The target is a bacterial DIP1984 family protein.

Target sequence: MKLAEALIERAEIQKENAQLLSRMTSNVIVQEGDAPIEQPQELIAEYEKNMERLLFLIKNINKTNDATPFENGTIADAIAKRDCLKSKINVYRSIYEAATIKHDRYNTNEIKFVRCIDAKELQYTINQLSKEYRELDTKLQCLNWNVDLLES

Starting binder sequence: NLIEKFLKLAEEIEELREKVATSPNFKVDPEDLSNLFEALSKVANPIQDAVDFGEENAEGYSQEELESFVQQSDDLKRQVRELFARRRR

The two are predicted to dock like this:
């Protein structure tokens, strides 16, 4: 199977397990004389089957990410770089928002405020980091469709 | 032309969605989905660059229209992933 297939199935199983939890907790106790709408033993068996598959997917996704070359490292290294780019972008956007919202919210009739950072240059930096992020993310997503999952 | 390529890809994805919806035994080839995703990204990234860096309004599209195409591209990428997921059902 392709790495992208495994990633999608992992996400689907996690979503199914969240729904199963709600269904299991709703069916484990009923009023005396009643029956549960769904059999809790069947729901738990489905959850256990899902967890066996999830373990297989998590193990082999991690192995594939660690073993597959990408640029000067592996897919795992590139995922770390992408995640760090995202964190930087979020920080710089918070700085930009603070620098612009304070000016807009206090009205011109109040105490004068000065900006201690170049907002245009900050916006340009945010746009450059965002470009790096989406180009890296695109390469990773395209690679996921073309890489076979290592199965062991 | 990037916008023209984008519109052709959107049409192709719509046709695939229709085939999947109307033909229960039809299964999409994973290689076709990979090719669509890659082609879509090659078009979407330059459109996003035009939005972010103020490169123009090539072919008469406004900043708002270019932003709309970027948003539509993200939605189409999600639809390609959904077609892939349905293949397993």
């Amino acid at each position: 199977m392709k790495l992208a297939e495994a990633l999608i199935e992992r996400a689907e199983i996690q979503k199914e397990n969240a729904q199963l939890l709600s269904r299991m907790t709703s069916n484990v106790i009923v009023q005396e004389g009643d029956a549960p709408i769904e059999q809790p033993q069947e729901l738990i068996a489905e959850y256990e089957k899902n967890m066996e598959r999830l373990l297989f997917l998590i193990k082999n996704i991690n192995k594939t990410n660690d073993a597959t070359p990408f640029e000067n490292g592996t897919i795992a290294d590139a995922i770390a770089k992408r995640d760090c780019l995202k964190s930087k972008i979020n920080v710089y956007r918070s700085i930009y928002e603070a620098a612009t919202i304070k000016h807009d919210r206090y009205n011109t009739n109040e105490i004068k405020f000065v900006r201690c950072i170049d907002a245009k240059e900050l916006q340009y930096t945010i746009n450059q980091l965002s470009k790096e992020y989406r180009e890296l993310d695109t390469k990773l997503q395209c690679l996921n469709w073309n890489v076979d999952l290592l199965e062991s | 032309n990037l916008i023209e390529k984008f519109l052709k890809l959107a049409e192709e994805i719509e046709e695939l969605r229709e085939k999947v919806a109307t033909s229960p035994n039809f299964k999409v080839d994973p290689e076709d989905l990979s090719n669509l995703f890659e082609a879509l990204s090659k078009v979407a990234n330059p459109i996003q660059d035009a939005v972010d860096f103020g490169e123009e309004n090539a072919e008469g599209y406004s900043q708002e229209e270019l932003e709309s195409f970027v948003q539509q591209s993200d939605d189409l990428k999600r639809q390609v992933r959904e077609l892939f997921a349905r293949r397993r059902r």

All structures here are predictions, and every effect on binding is computed from them rather than measured.

The first mutant is Val28Ala + Gln48Leu + Gly60Ile + Arg81Glu. In the binder, Gln48 on helix 2 rests against target Arg134, Arg81 on helix 3 hydrogen-bonds to target Gln141, and the two loop residues make no lasting contact. Predicted affinity is lower, so the starting design remains the incumbent, the best design so far. The mutant has no reliable placement on the target. Losing two polar contacts could explain this, but the four swaps cannot be separated.

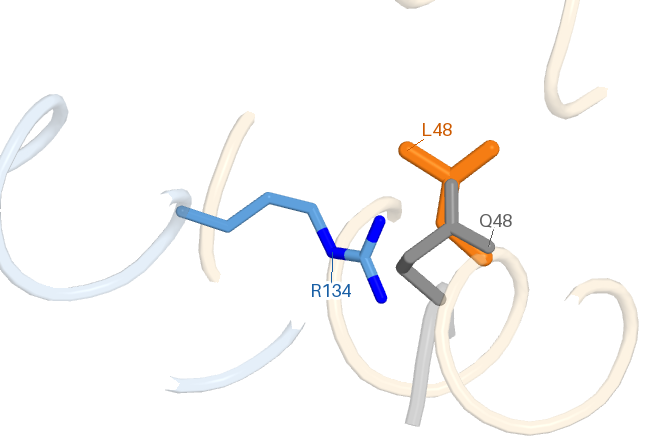
Gln48Leu beside target Arg134, with the old side chain in gray, the new one in orange and target residues in blue. Only one of the repeated predictions is pictured each time, with dashes for its possible hydrogen bonds; the discussion ignores those that don't recur across predictions.

Ser34Gly removes a helix 2 side chain that lies against target Trp145. Computed binding goes up, and this mutant becomes the incumbent. Gly34 only grazes Trp145, while binder Asn45 gains packing on target Arg134 and binder Phe37 loses it on target Gln141. Glycine usually costs a helix some stability, so the likely benefit is room for the helix to settle beside the bulky tryptophan.

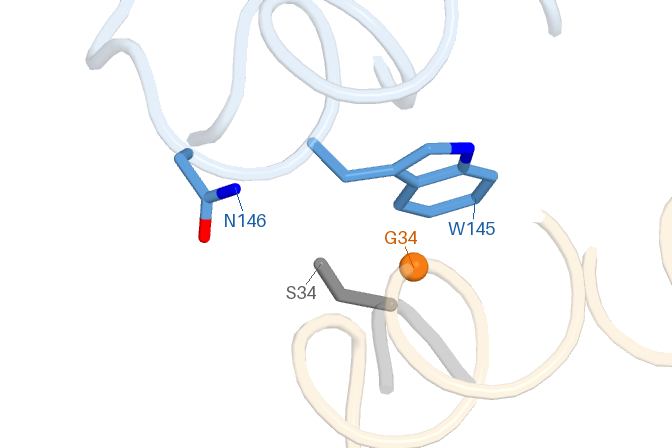
Ser34Gly with target Trp145 and Asn146.

Next comes Leu33Glu + Glu38Arg + Ser41Val + Arg88Tyr. On helix 2, Leu33, Glu38 and Ser41 meet target Trp145, Cys142 and Thr138, respectively; on helix 3, Arg88 forms salt bridges with target Glu9 and Glu16. The swaps are predicted to destabilize the complex greatly. No dependable pose emerges. Putting a charge beside the tryptophan ring is one possible cost among several.

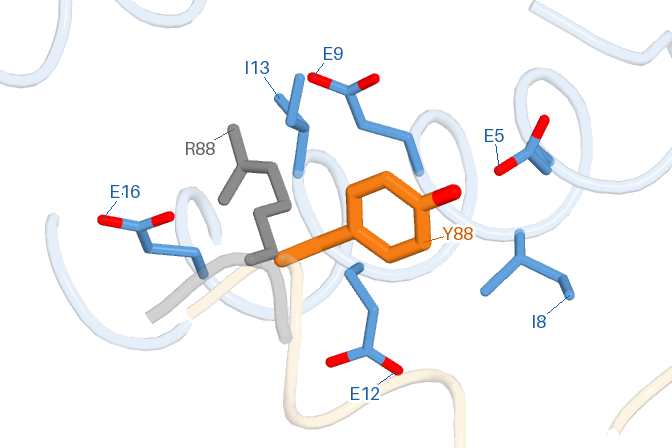
Arg88Tyr with target Glu5, Ile8, Glu9, Glu12, Ile13 and Glu16.

Gly34Phe places an aromatic ring where the binder just brushes target Trp145. The predicted effect is negative, and the binder's position becomes uncertain. Since glycine outperforms both serine and phenylalanine, this spot probably has too little space for a side chain, even one that might stack on tryptophan.

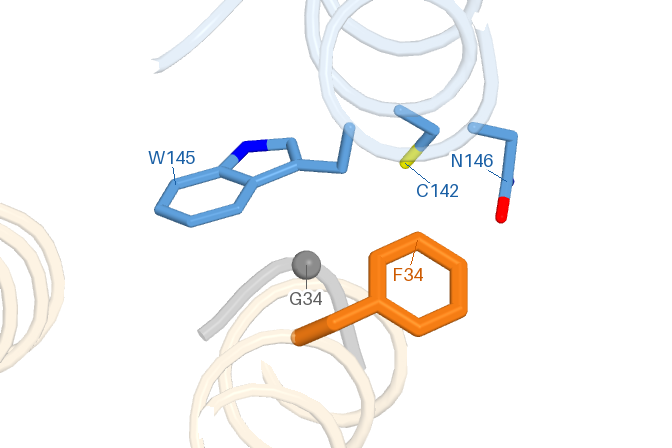
Gly34Phe with target Cys142, Trp145 and Asn146.

Phe53Met + Ala85Gln alters both contact helices. Binder Phe53 lies across target Tyr124, Asn127 and Gln128, and binder Ala85 sits against target Glu12. Computed binding goes down. Met53 makes only light contact with Tyr124 and Asn127, as does Gln85 with target Ile8 and Glu12. A flexible chain may cover the first patch less well than a flat ring, though either swap could be responsible.

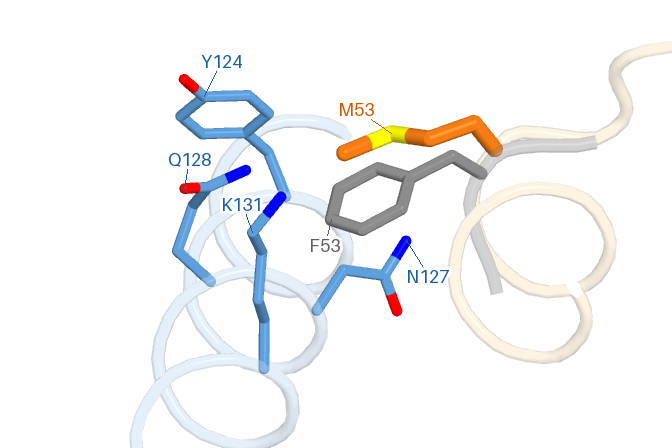
Phe53Met with target Tyr124, Asn127, Gln128 and Lys131.

Now consider Glu31Lys + Phe37Leu + Glu38Ile + Phe84Leu. Binder Glu31 has no stable partner, Phe37 leans on target Trp145, Glu38 on target Cys142, and Phe84 on target Glu5 and Ile8. Predicted affinity is much higher, and all four swaps enter the incumbent.

Ile38 packs against target Gln141, Cys142 and Trp145, with a backbone hydrogen bond to Gln141, and Leu84 fits against Ile8 and Trp145. Lys31 lightly touches Trp145 and target Asn146, Leu37 skims Gln141, and binder Leu33 loses its packing on Trp145. Medium-sized aliphatic groups plausibly suit this largely nonpolar patch better than a carboxylate and two large rings, but no single swap can claim the gain.

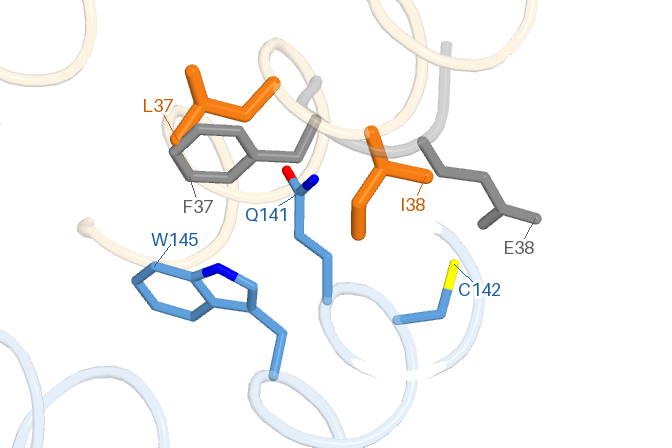
Glu38Ile and Phe37Leu with target Gln141, Cys142 and Trp145.

Leu37Trp + Leu84Val enlarges the residue skimming target Gln141 and shrinks the one against target Ile8 and Trp145. The pair is predicted to destabilize the complex. Trp37 now packs on Gln141 and Val84 keeps both partners, but binder Pro30 loses its packing on Trp145, as does binder Ile38 on Gln141. The large ring may displace its neighbors, or valine may fill its space less well.

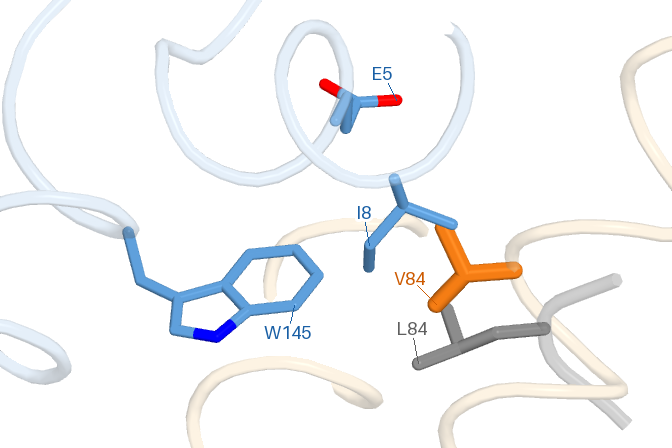
Leu84Val with target Glu5, Ile8 and Trp145.

Gly34Ser + Ile38Glu + Gln48Leu + Leu84Phe restores three starting residues and adds one other swap. In the incumbent, Gly34, Ile38 and Leu84 surround target Trp145, and Gln48 meets target Arg134. Computed binding goes down sharply, with no trustworthy pose. This fits the earlier preference for glycine at 34 and suggests that the aliphatic packing matters, although Gln48Leu may contribute too.

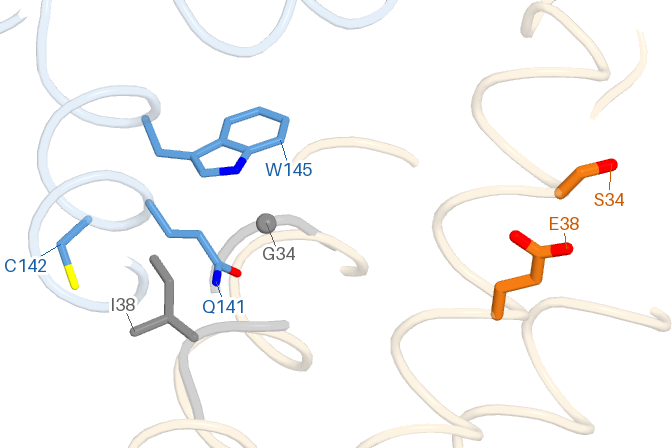
Ile38Glu and Gly34Ser, laid onto the incumbent's pose, with target Gln141, Cys142 and Trp145.

Leu37Val + Arg88Ala shortens two binder side chains. Leu37 has marginal contact with target Gln141, while Arg88 packs against target Glu9 and forms a salt bridge with it. The predicted effect is positive, making this the new incumbent. Val37 still grazes Gln141, Ala88 lightly touches target Ile8, Glu9 and Glu12, and binder Lys31 gains packing on target Trp145. The salt bridge is evidently dispensable here, perhaps because exposed ion pairs gain little over contact with water and smaller residues let the helices seat better.

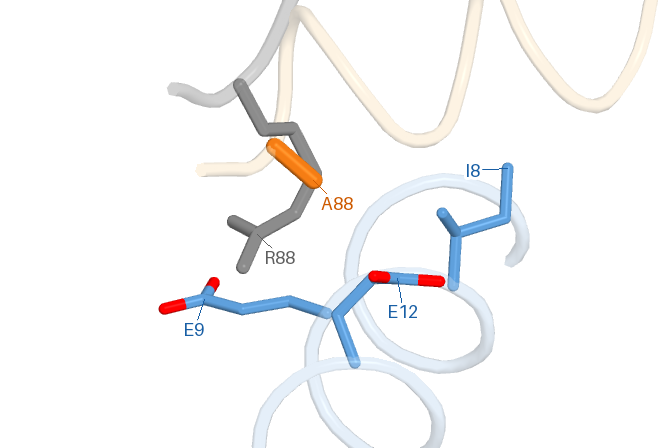
Arg88Ala with target Ile8, Glu9 and Glu12.

Val37His puts a polar ring at the helix 2 position grazing target Gln141. Predicted affinity is essentially unchanged, and the incumbent keeps valine. His37 does hydrogen-bond to Gln141, but the bond may only repay the cost of stripping water from both groups.

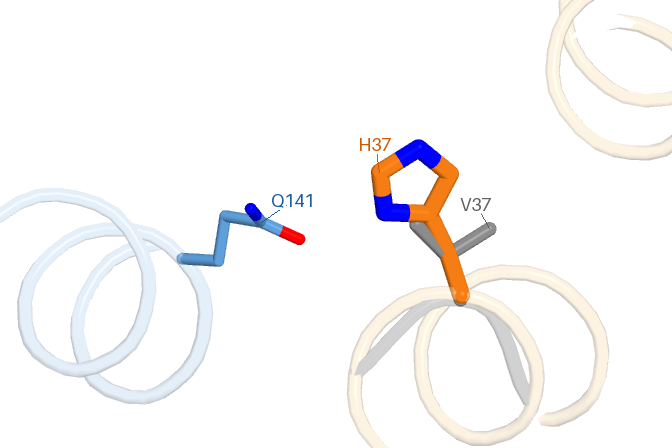
Val37His with target Gln141.

Asp52Ile replaces a helix 2 residue that forms a salt bridge with target Arg134 and meets target Asn127 through packing and a backbone hydrogen bond. Predicted affinity is far lower, and the binder finds no convincing placement. Because this swap stands alone, it shows that position 52 matters. Isoleucine cannot pair with arginine, and its branched bulk probably fits this polar site poorly.

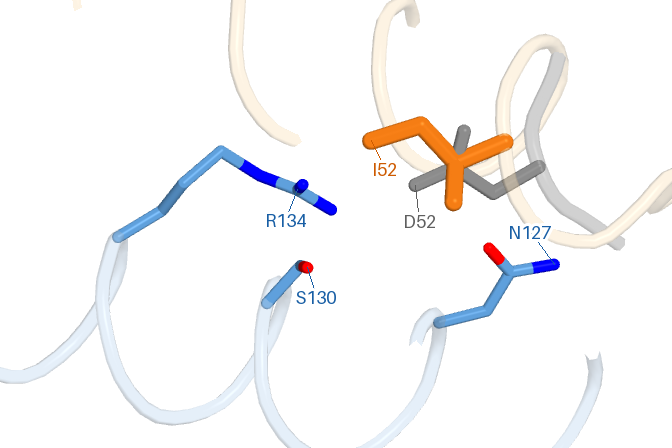
Asp52Ile, laid onto the incumbent's pose, with target Asn127, Ser130 and Arg134.

Val80Ile adds one carbon to a helix 3 residue with no persistent target contact. Computed binding stays about level, and the incumbent stands. Ile80 does not engage the target either, which probably explains the indifference.

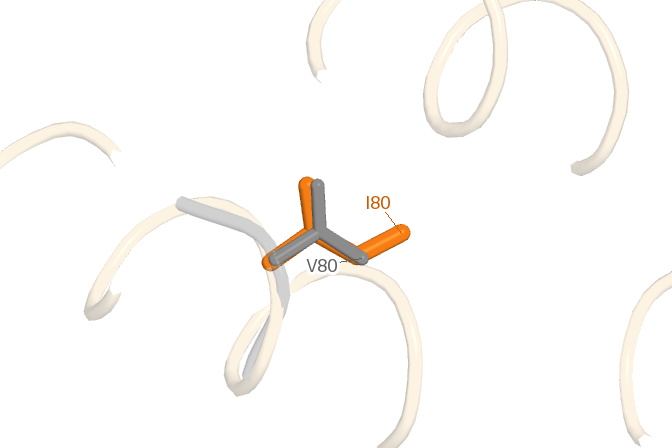
Val80Ile, with no target residue near enough to be drawn.

In Lys42Glu + Gln48Ser + Asp52Val + Leu84Ile, all four binder positions touch the target. Lys42 brushes Thr138, Gln48 and Asp52 engage Arg134, and Leu84 sits against Ile8 and Trp145. The predicted effect is strongly negative, and no pose is well supported. Given the isoleucine result at 52, replacing that aspartate could be explanation enough, so we learn little about the other swaps.

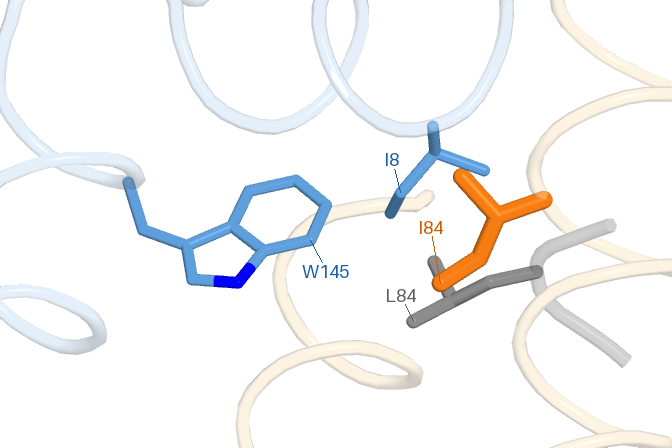
Leu84Ile with target Ile8 and Trp145.

The next mutant is Pro30Lys + Gln48Leu + Asp52Pro + Arg89Gln. Binder Pro30 rests on target Trp145, Gln48 and Asp52 meet target Arg134, and the terminal Arg89 pairs with target Glu12. Computed binding goes down steeply.

Lys30 forms a salt bridge with target Glu5 and Leu48 still packs on Arg134, but Pro52 retains only a light touch on target Asn127, and Gln89 has no steady partner. Binder Phe53 picks up target Arg93, Tyr96 and Gln123, while binder Lys31 and Ser41 lose contacts, suggesting a shifted helix. Proline both removes the charge at 52 and tends to distort helices, making it a likely contributor.

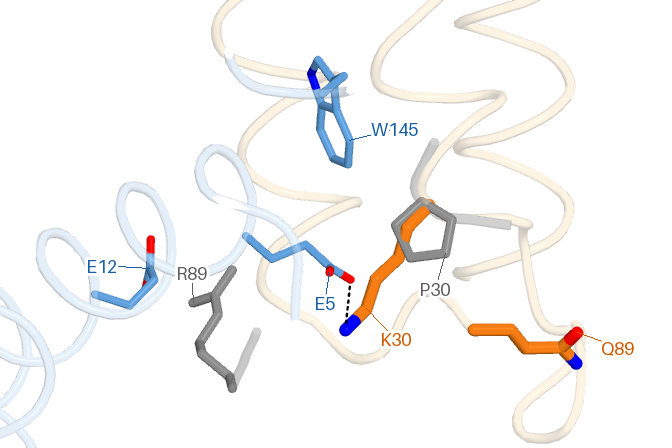
Pro30Lys and Arg89Gln with target Glu5, Glu12 and Trp145.

Val37His + Leu84Val revisits the binder residue near target Gln141 and the one against target Ile8 and Trp145. Predicted affinity is lower. His37 only grazes Gln141 and Trp145, while Val84 keeps its partners and, like binder Pro30, adds target Glu5. Binder Lys31 loses its packing on Trp145, and binder Arg89 switches from target Glu12 to Glu16. Since Val37His alone is neutral, Leu84Val is the likely cause: the shorter side chain may make the binder shift to maintain contact.

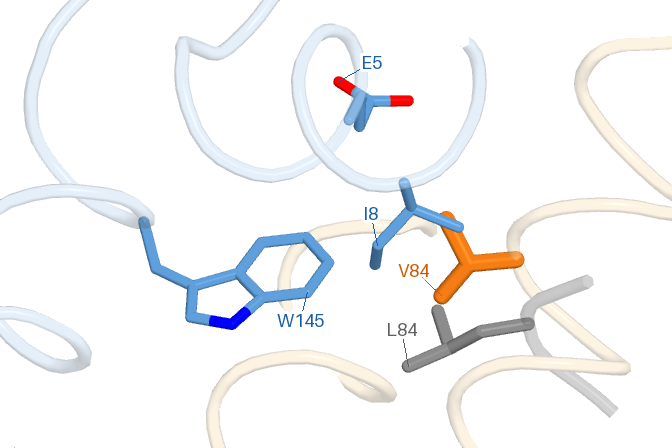
Leu84Val with target Glu5, Ile8 and Trp145.

Leu7Lys + Val43Ala + Gly60Ile + Arg81Glu changes helix 1, helix 2, a loop and helix 3. Only Arg81 has a steady target contact, its hydrogen bond to Gln141. The combination is predicted to destabilize the complex severely. None of the new residues holds on to the target, and binder Lys31 loses its hydrogen bond to target Asn146. Reversing the charge at 81 may matter, but the other swaps could also disturb the binder's own fold.

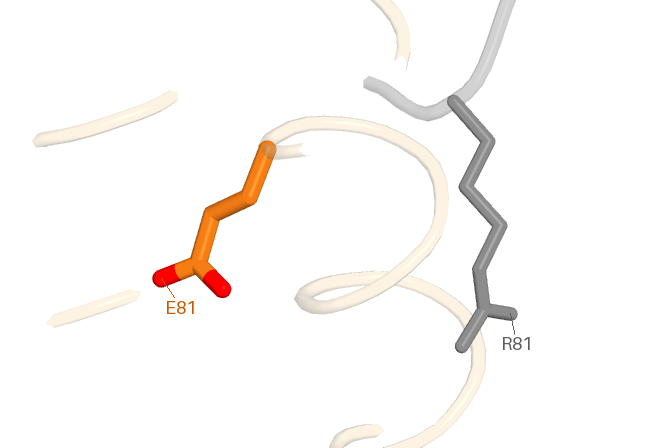
Arg81Glu, with the incumbent laid onto the new pose and no target residue near enough to be drawn.

Val37Glu + Ser41Glu + Glu65Gln + Leu84Val brings two acids onto helix 2. Val37 grazes target Gln141, Ser41 lies against target Thr138, Glu65 has no steady partner, and Leu84 meets target Ile8 and Trp145. The predicted effect is strongly negative.

Glu37 remains marginal. Glu41 hydrogen-bonds to Thr138 and Gln141 but sits close to the like charge of target Asp137. Val84 packs only on Ile8, binder Lys31 loses its packing on Trp145, and binder Arg89 loses its salt bridge to target Glu12. Repulsion and poorer packing probably outweigh the new hydrogen bonds.

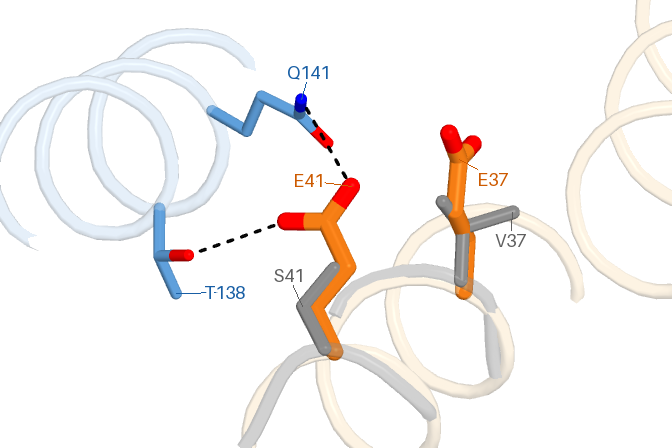
Ser41Glu and Val37Glu with target Thr138 and Gln141.

The best design overall carries Glu31Lys + Ser34Gly + Phe37Val + Glu38Ile + Phe84Leu + Arg88Ala. Its predicted affinity is much higher than that of the starting design, and its interface is modelled with confidence.

Final binder sequence: NLIEKFLKLAEEIEELREKVATSPNFKVDPKDLGNLVIALSKVANPIQDAVDFGEENAEGYSQEELESFVQQSDDLKRQVRELLARRAR

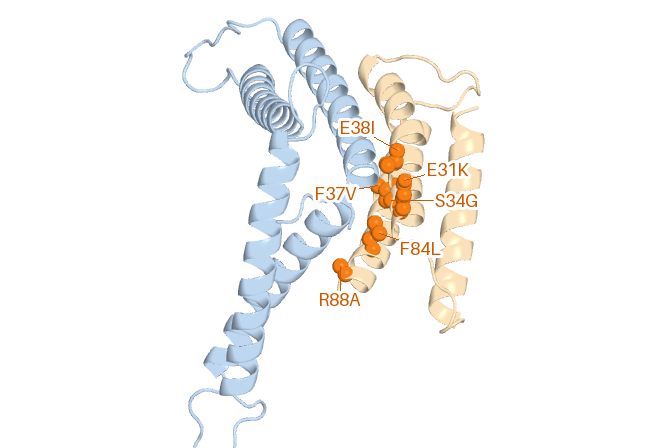
The final complex, with the target in pale blue, the binder in pale orange and side chains that differ from the start as orange spheres.

The predictions favor a binder that fits closely around target Trp145. That means glycine at binder position 34 and leucine rather than valine at 84, which also reaches target Ile8. The best design adds Ile38 against target Gln141 and Cys142, with Pro30 and Lys31 on the tryptophan, though none of these is tested alone. Position 37 accepts valine or histidine, and position 88 does well as alanine, without a salt bridge.

Farther along helix 2, the predictions favor polar partners for the target's basic patch, most clearly Asp52 opposite target Arg134. Binder Asp49 pairs with target Lys131 and Arg134, Asn45 and Gln48 also meet Arg134, and Phe53 covers the surface around target Tyr124. A small Ser41 sits against target Thr138, while on the other contact helix and its tail, Arg81 and Arg89 reach target Gln141 and Glu12.

The clearest things to avoid are bulk at 34 and a nonpolar replacement for Asp52. Evidence from combined swaps also argues against acids at 41 or 81 and against giving up the ring at 53. On this target, an added hydrogen bond or salt bridge does not by itself raise predicted affinity, and preserving the surrounding fit appears to matter more.